Client: The target is glucose 1-dehydrogenase/3-oxoacyl-[acyl-carrier protein] reductase: MTDRHSGRTALVTGAGSGIGRGIARRLAAEGAQVACVDLKHDLADETVSLITAEGGRALALSADVRDRAEISAALEATVETFGGLDYLVNNAGLVTMSSLEELTDEEWDLVLDVNLKGVYIVTQLALPYLKDSPGAAVVNLSTVEAEVVVSSQGFCQVHYNASKGGVKMLTKALAVELSRYDIRVNCVAPGPVATNFIPGADLDAPEVMEFLGQRLLVKRLAQPEDIAAAASFLLSGDASFITGVQLPVDGGWLTR

The starting binder is this nanobody: QVQLVESGGGSVQAGGSLRLSCAASGKTSSPVIVGWFRQAPGKEREGVAALNRFDDLIYYADSVKGRFTVSLDNAKNTVYLQMNSLKPEDTALYYCAANTIFDFGSPGLEDMEYWGQGTQVTVSA

Here is the predicted structure of the unmutated complex.
Amino acid sequence: MTDRHSGRTALVTGAGSGIGRGIARRLAAEGAQVACVDLKHDLADETVSLITAEGGRALALSADVRDRAEISAALEATVETFGGLDYLVNNAGLVTMSSLEELTDEEWDLVLDVNLKGVYIVTQLALPYLKDSPGAAVVNLSTVEAEVVVSSQGFCQVHYNASKGGVKMLTKALAVELSRYDIRVNCVAPGPVATNFIPGADLDAPEVMEFLGQRLLVKRLAQPEDIAAAASFLLSGDASFITGVQLPVDGGWLTR
Amino acid sequence: QVQLVESGGGSVQAGGSLRLSCAASGKTSSPVIVGWFRQAPGKEREGVAALNRFDDLIYYADSVKGRFTVSLDNAKNTVYLQMNSLKPEDTALYYCAANTIFDFGSPGLEDMEYWGQGTQVTVSA
Repeated sequence: MTDRHSGRTALVTGAGSGIGRGIARRLAAEGAQVACVDLKHDLADETVSLITAEGGRALALSADVRDRAEISAALEATVETFGGLDYLVNNAGLVTMSSLEELTDEEWDLVLDVNLKGVYIVTQLALPYLKDSPGAAVVNLSTVEAEVVVSSQGFCQVHYNASKGGVKMLTKALAVELSRYDIRVNCVAPGPVATNFIPGADLDAPEVMEFLGQRLLVKRLAQPEDIAAAASFLLSGDASFITGVQLPVDGGWLTR
Repeated sequence: QVQLVESGGGSVQAGGSLRLSCAASGKTSSPVIVGWFRQAPGKEREGVAALNRFDDLIYYADSVKGRFTVSLDNAKNTVYLQMNSLKPEDTALYYCAANTIFDFGSPGLEDMEYWGQGTQVTVSA
């Protein structure tokens, strides 16, 4: 397990916190060299500090996934520092909460450009480097909301659902096209995951949310490490016959 | 843009209660993240509690867990912080903060987009 990714180089977008940080840390703990890309350089620095404190190797970079020049520079820095690129994790994403009637073109474009177009941009720009890697692989982050709509009081986030539904299909399309280079492309669909919003804080453990208990078959909130374990598997040679799939990591959320 | 107005601060003796309100206005879209922060004199601002409306999760700092409760009134676009069993160490300027975007690589306290002006809470021994 500690050598699973030894000698491999990964680039992870949105690596400054949450699931992306969890994936970066997991891959580094398993022997990979990790480029931690985030819009905020200081958040990427924090992830690198955690990795190096655990004996891993990582590089902090800042880039907006919508900006081709910034992503090109991040990829070049990664290859210059680590000698190549084997794994790509497209994790960067965001949401806004407007209803259909109030949704603006600016919100629509922001969410689609980051969550969906960003996956295309980063993958396209990474492809020349991934083509040189035996065993190259890509993992995209979707969500259970690519399969079902989660709503409250009759409202959801139609632009977010569209973007993540798009990631599911983009994953399949990339798997088809990149198979000519023996590059596998999959995605992970998380359910609800704890985030580190307030340092040192956690959810109130004595009170299981009624909402969670009704949907989850695994009776706890997921942690970034739960998602990271699945991403690590899909990138590894153990998944050598797996491409084009969306893997739910959702505690059974989608089952019923 | 979003404007945030806090109210409900004041002076209370230890063991007492206060309820803070944060009203959001001036916007068509609702905030995704609403947080309560506090800053005691000479100390760094710290997060107290936060509500993430995207996943309905509520977070509390360890120092206030079990004593403070966040709630939301959607009709008034107002978030409340109910503060019970107050201690002198809870004395601080309390701020409401909000993001209209939830970036899943979202940072902690220092990256909130919108901030209220603050309301003073003073707890006497």

Consultant: All structures and binding outcomes here are computed, not measured.

Client: Does the nanobody bind the target better with D103S/L109V?

Consultant: No, it is predicted to bind about the same. In the binder's CDR3, Ser103 grazes the target's Gly93 and Leu94, as the aspartate does. Shortening binder residue 109 shifts its faint contact from the target's Phe197 to Ile198 and Pro199. Both positions seem peripheral, and the starting design remains the baseline.

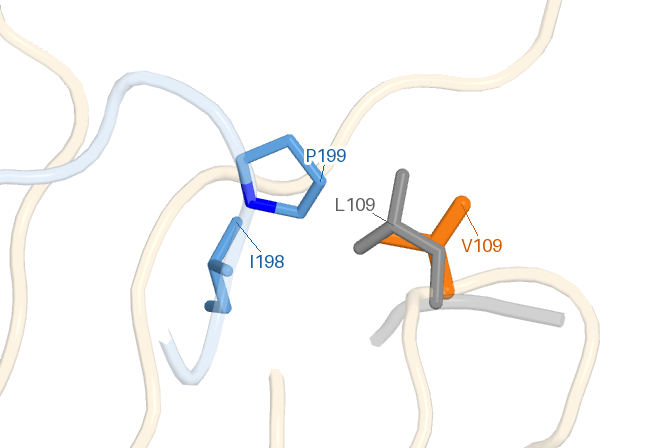
L109V beside the target's Ile198 and Pro199, with the old side chain gray, the new one orange and target residues blue. Throughout, dashed lines are the polar contacts of just the one model drawn; the text goes by what most predictions agree on, which may be fewer bonds.

Client: Does the D55G/L109D mutant hold on more tightly?

Consultant: Seemingly not; its predicted grip loosens sharply. In the baseline, the binder's Asp55 in CDR2 and Leu109 only brush the target's Val193 and Phe197, respectively. The mutant cannot be placed reliably, so there are no new contacts to read. Glycine may slacken CDR2, or aspartate may sit badly near a hydrophobic target loop, but neither swap can be singled out.

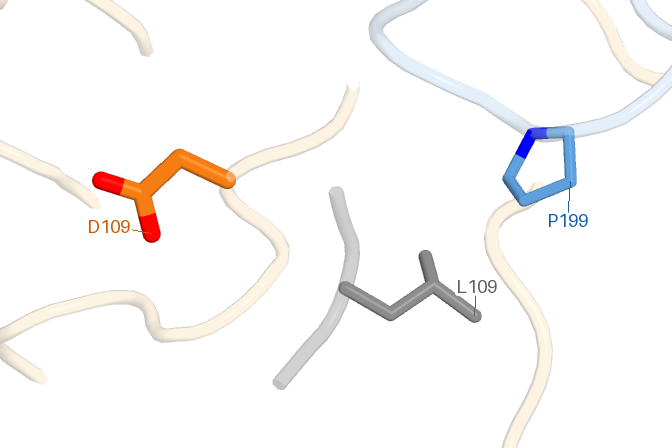
L109D near the target's Pro199, with the mutant laid onto the baseline's pose.

Client: What verdict would you give L57N?

Consultant: Neutral; predicted binding is flat. Leu57, in the binder's CDR2, rests against the target's Leu203 and Leu221, while asparagine keeps only Leu203. The hydrophobic contact with Leu221 appears dispensable.

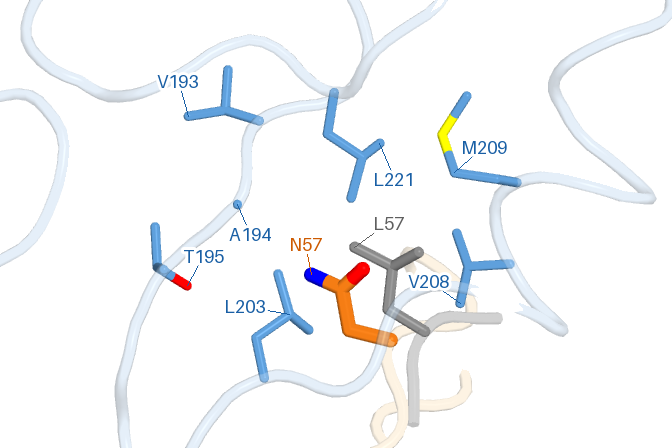
L57N among target residues including Leu203, Val208 and Leu221.

Client: Is binding better with V32I/I33D?

Consultant: No, it is predicted to be worse. In the binder's CDR1, Val32 lies against the target's Thr96 and Met97, and Ile32 against Val95 and Met97. Binder residue 33 still meets the target's Phe197, but with a carboxylate in place of a hydrocarbon. Shielding that charge from water is the likelier cost, though the swaps are not separated.

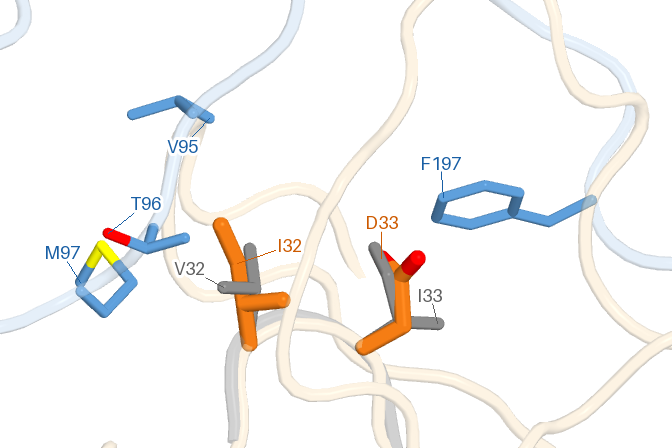
V32I/I33D with the target's Val95, Thr96, Met97 and Phe197.

Client: Does Y59N tighten the hold?

Consultant: Seemingly not; the modelled grip stays similar. The binder's Tyr59, in CDR2, hydrogen-bonds to the side chain and backbone of the target's Thr195 and leans on Leu203. Asparagine instead bonds to the backbone of the target's Phe197 and nestles against Phe197, Ile198 and Ala201. One attachment to this loop apparently substitutes for another.

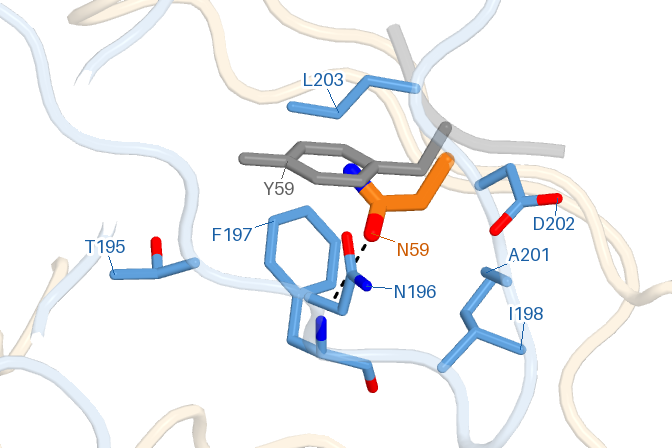
Y59N beside target residues including Thr195, Phe197, Ile198, Ala201 and Leu203.

Client: What is your verdict on F54T?

Consultant: Unfavourable; predicted binding goes down. Phe54, in the binder's CDR2, fits among the target's Val95, Met97, Glu145, Gln157 and Tyr160. Threonine only skims Val95, Met97, Glu145 and Val150. A small polar side chain probably leaves this pocket underfilled, whereas a broad ring reaches across it.

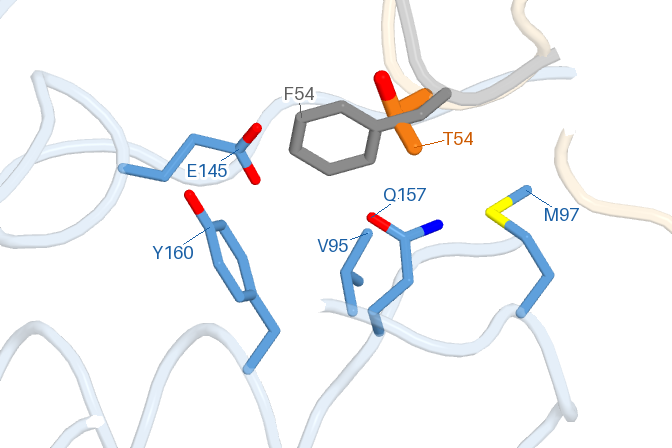
F54T among the target's Val95, Met97, Glu145, Gln157 and Tyr160.

Client: Does the nanobody bind better with T28K/F102W?

Consultant: Yes, it is predicted to bind better, and this mutant becomes the baseline. In the binder's CDR1, Thr28 has no lasting contact, while Lys28 just reaches the target's Glu102. In CDR3, the binder's Trp102 keeps phenylalanine's packing and backbone hydrogen bond with the target's Val95, and adds contact with Phe197. The larger ring may bridge the two target loops, and lysine may add charge attraction, but the credit belongs to the pair.

Other contacts shift too. The binder's Leu57 meets the target's Val208, and its Ser106 bonds to the backbone of the target's Asn196. Meanwhile, the binder's backbone loses hydrogen bonds from Phe104 to the target's Gly93, and from Gly105 and Ser106 to the target's Ser17.

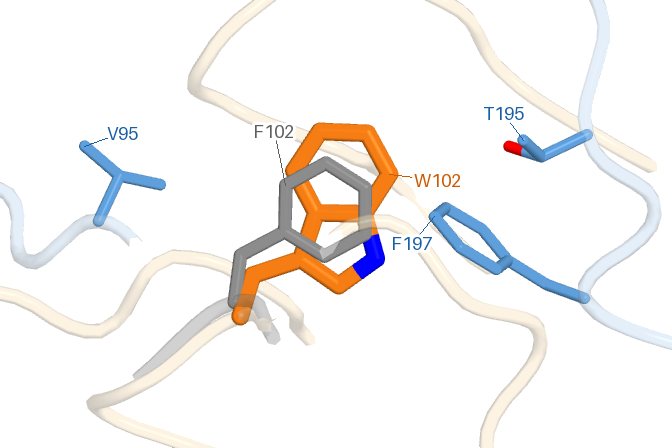
F102W with the target's Val95, Thr195 and Phe197.

Client: Does the F54A/I101L mutant hold on more tightly?

Consultant: Seemingly not; its computed grip loosens. The binder's Ala54 retains only glancing contact with the target's Val95, Met97 and Glu145. In CDR3, Ile101 sits snugly on the target's Leu94, Thr96 and Leu110, whereas leucine merely brushes Val95, Thr96 and Leu110. A new hydrogen bond from the binder's Ser29 to the target's Glu107 does not compensate. Losing the ring would fit the F54T result, though leucine's different branching may also matter.

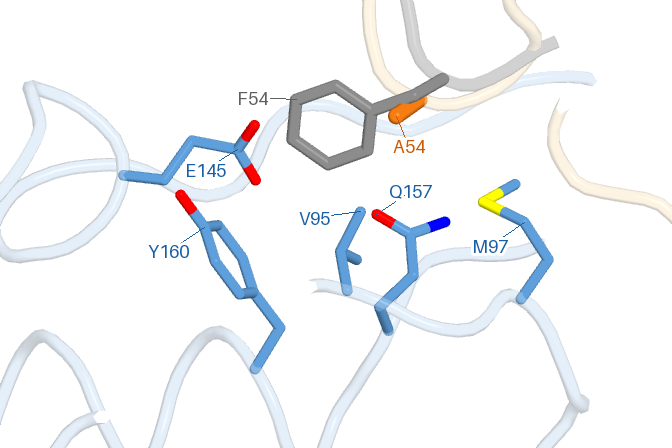
F54A among the target's Val95, Met97, Glu145, Gln157 and Tyr160.

Client: How would you judge I101V?

Consultant: Neutral; predicted binding is flat. The binder's Val101 loses the target's Leu110 but keeps Leu94 and Thr96. Valine branches next to the backbone as isoleucine does, which may preserve the packing that counts.

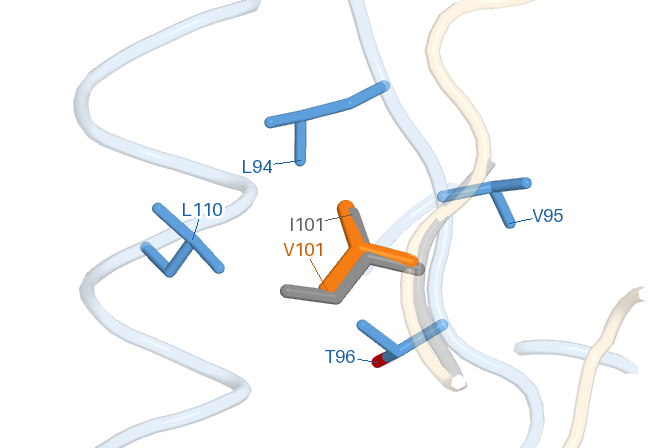
I101V with the target's Leu94, Val95, Thr96 and Leu110.

Client: Is binding better with R53N?

Consultant: No, it is expected to be about the same. Arg53, in the binder's CDR2, grazes the target's Met97, and asparagine settles more closely against it. Neither that closer fit nor the lost charge seems to matter much.

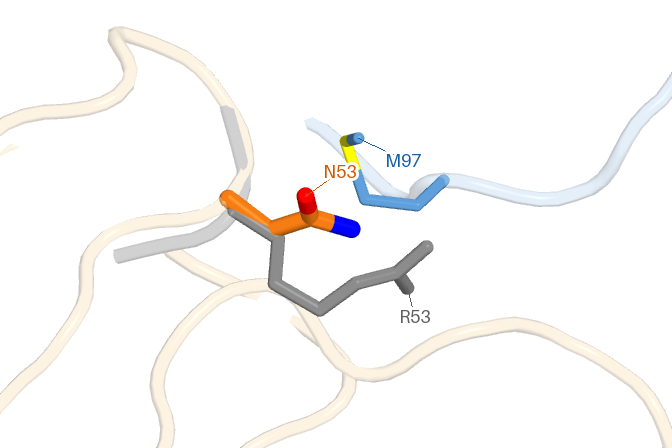
R53N beside the target's Met97.

Client: Does N99L give a tighter hold?

Consultant: Seemingly yes; the predicted grip tightens, and the swap joins T28K/F102W in the baseline. Neither side chain at this binder CDR3 position makes steady contact with the target, so direct contacts do not explain the gain. Elsewhere, the binder's Tyr59 picks up the target's Ala201, its Leu57 leaves the target's Val208, and its Asp62 no longer lies near the target's like-charged Asp202. Leucine may act indirectly by settling CDR3, but that is conjecture.

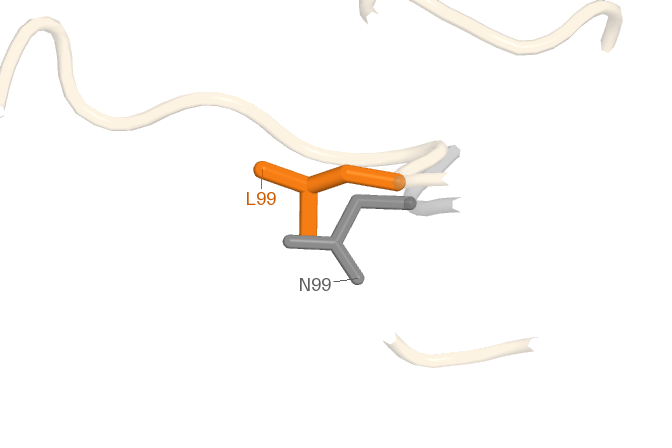
N99L, with no target residue close enough to be drawn.

Client: What verdict would you give P107V?

Consultant: Neutral; computed binding is level. Proline and valine at this binder CDR3 position both rest on the target's Phe197, so either compact hydrophobic residue seems adequate. The binder also gains packing from Ala50 to the target's Ile198 and from Tyr59 to the target's Asp202, plus a backbone hydrogen bond from Ile58 to the target's Asp204. Extra contacts need not improve a design.

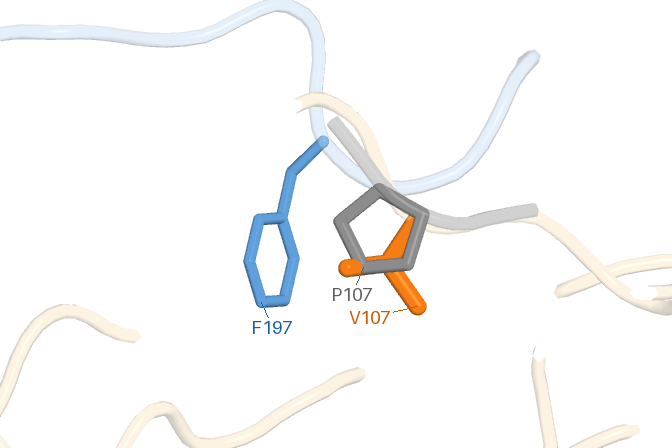
P107V beside the target's Phe197.

Client: Does the nanobody bind better with S106P/M112F?

Consultant: No, the prediction is about the same. In the binder's CDR3, Pro106 stays against the target's Asn196 but gives up serine's hydrogen bond. The binder's Phe112 brushes the target's Phe197, where methionine has no steady contact, and its Asp62 meets the target's Gly200. Either the bond is expendable or these small gains offset it.

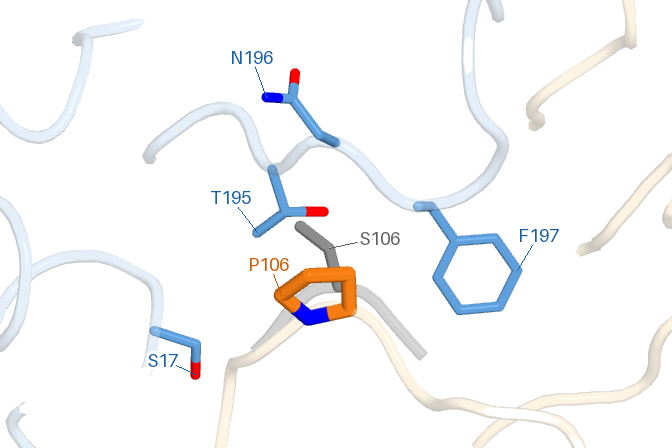
S106P with the target's Ser17, Thr195, Asn196 and Phe197.

Client: Does the S106L mutant hold on more tightly?

Consultant: Seemingly not; its modelled grip loosens. The binder's Leu106 lies against the target's Thr195 and Asn196 without serine's hydrogen bond. The binder's Tyr59 also loses the target's Ala201, and its Asp62 is again near the target's Asp202. Since the proline mutant lacks the same bond without suffering, leucine's bulk is the more plausible problem.

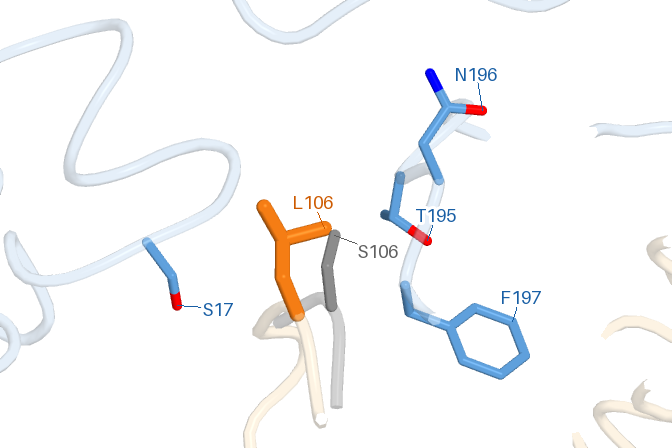
S106L with the target's Ser17, Thr195, Asn196 and Phe197.

Client: What is your verdict on G105L?

Consultant: Strongly unfavourable; predicted binding falls a long way. Gly105, in the binder's CDR3, lightly touches the target's Ser17 and Thr195. Leucine presses on Ser17, while the binder's Ala50 loses the target's Phe197. There may be too little room for a large side chain, or the loop may need a backbone shape that glycine adopts most easily.

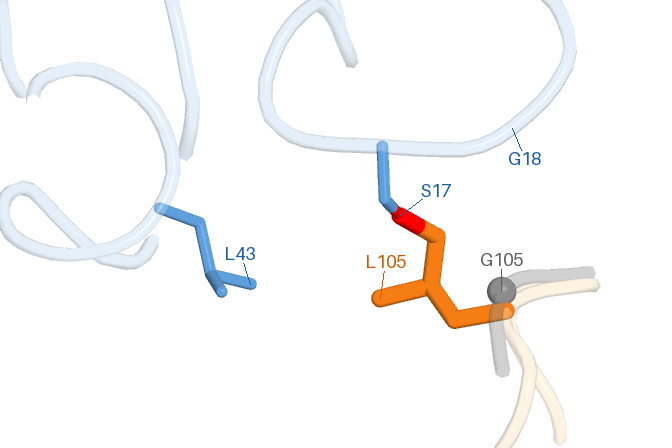
G105L near the target's Ser17, Gly18 and Leu43.

Client: Is binding better with D56Y?

Consultant: No, it is predicted to be about the same. Asp56, in the binder's CDR2, hydrogen-bonds to the target's Ser152 and rests on Phe211. Tyrosine bonds to the backbone of the target's Ser151 and Ser152 and lies against Ser152 and Phe211. The binder's Ile58 and Tyr60 gain backbone bonds to the target's Asp204 and Asp202, respectively, but its Asp62 also approaches that Asp202. Repulsion may cancel the gains.

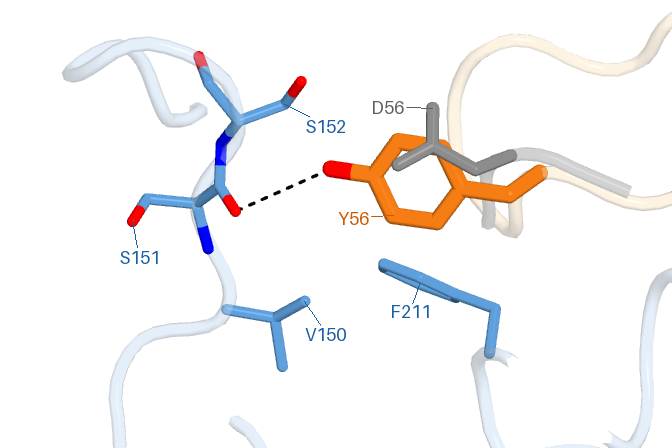
D56Y with the target's Val150, Ser151, Ser152 and Phe211.

Client: Which design is best overall?

Consultant: The one carrying T28K/N99L/F102W. It is predicted to bind far better than the start, with moderate confidence in the modelled interface. Its sequence is: QVQLVESGGGSVQAGGSLRLSCAASGKKSSPVIVGWFRQAPGKEREGVAALNRFDDLIYYADSVKGRFTVSLDNAKNTVYLQMNSLKPEDTALYYCAALTIWDFGSPGLEDMEYWGQGTQVTVSA

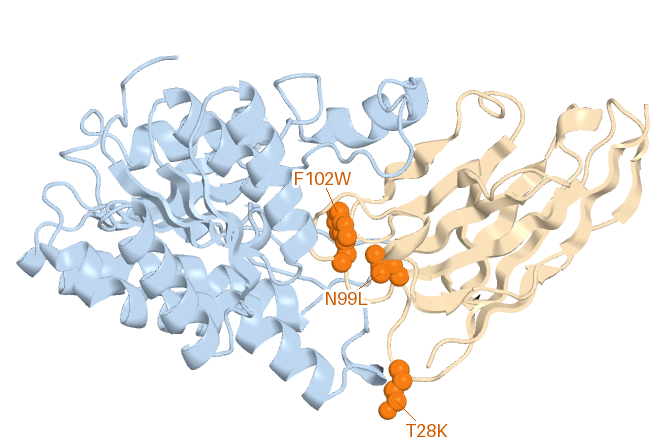
The whole final complex, with the target pale blue, the binder pale orange and the T28K/N99L/F102W side chains as orange spheres.

Client: What does this target want from a binder?

Consultant: The predictions favour hydrophobic packing against two target loops, Gly93 to Met97 and the stretch around Phe197. On the first, the binder does best with a large ring at Phe54 and with isoleucine or valine at 101, alongside Val32 and Phe104. Its Trp102, favoured together with Lys28, holds a backbone hydrogen bond to the target's Val95. The second loop is covered by the binder's Ile33, Ala50, Tyr59 and Pro107. The binder's Asp111 adds a salt bridge to the target's Lys40, though no swap tests it, and its Leu99 is favoured without steady contact.

The predictions also favour keeping glycine at binder position 105 and a compact residue at 106, while 53, 56, 57, 59 and 107 tolerate the swaps tried. Avoid shrinking Phe54 or putting bulk at 105 or 106. Be wary, too, of aspartate at 33 or 109 and glycine at 55, although that evidence comes only from paired swaps.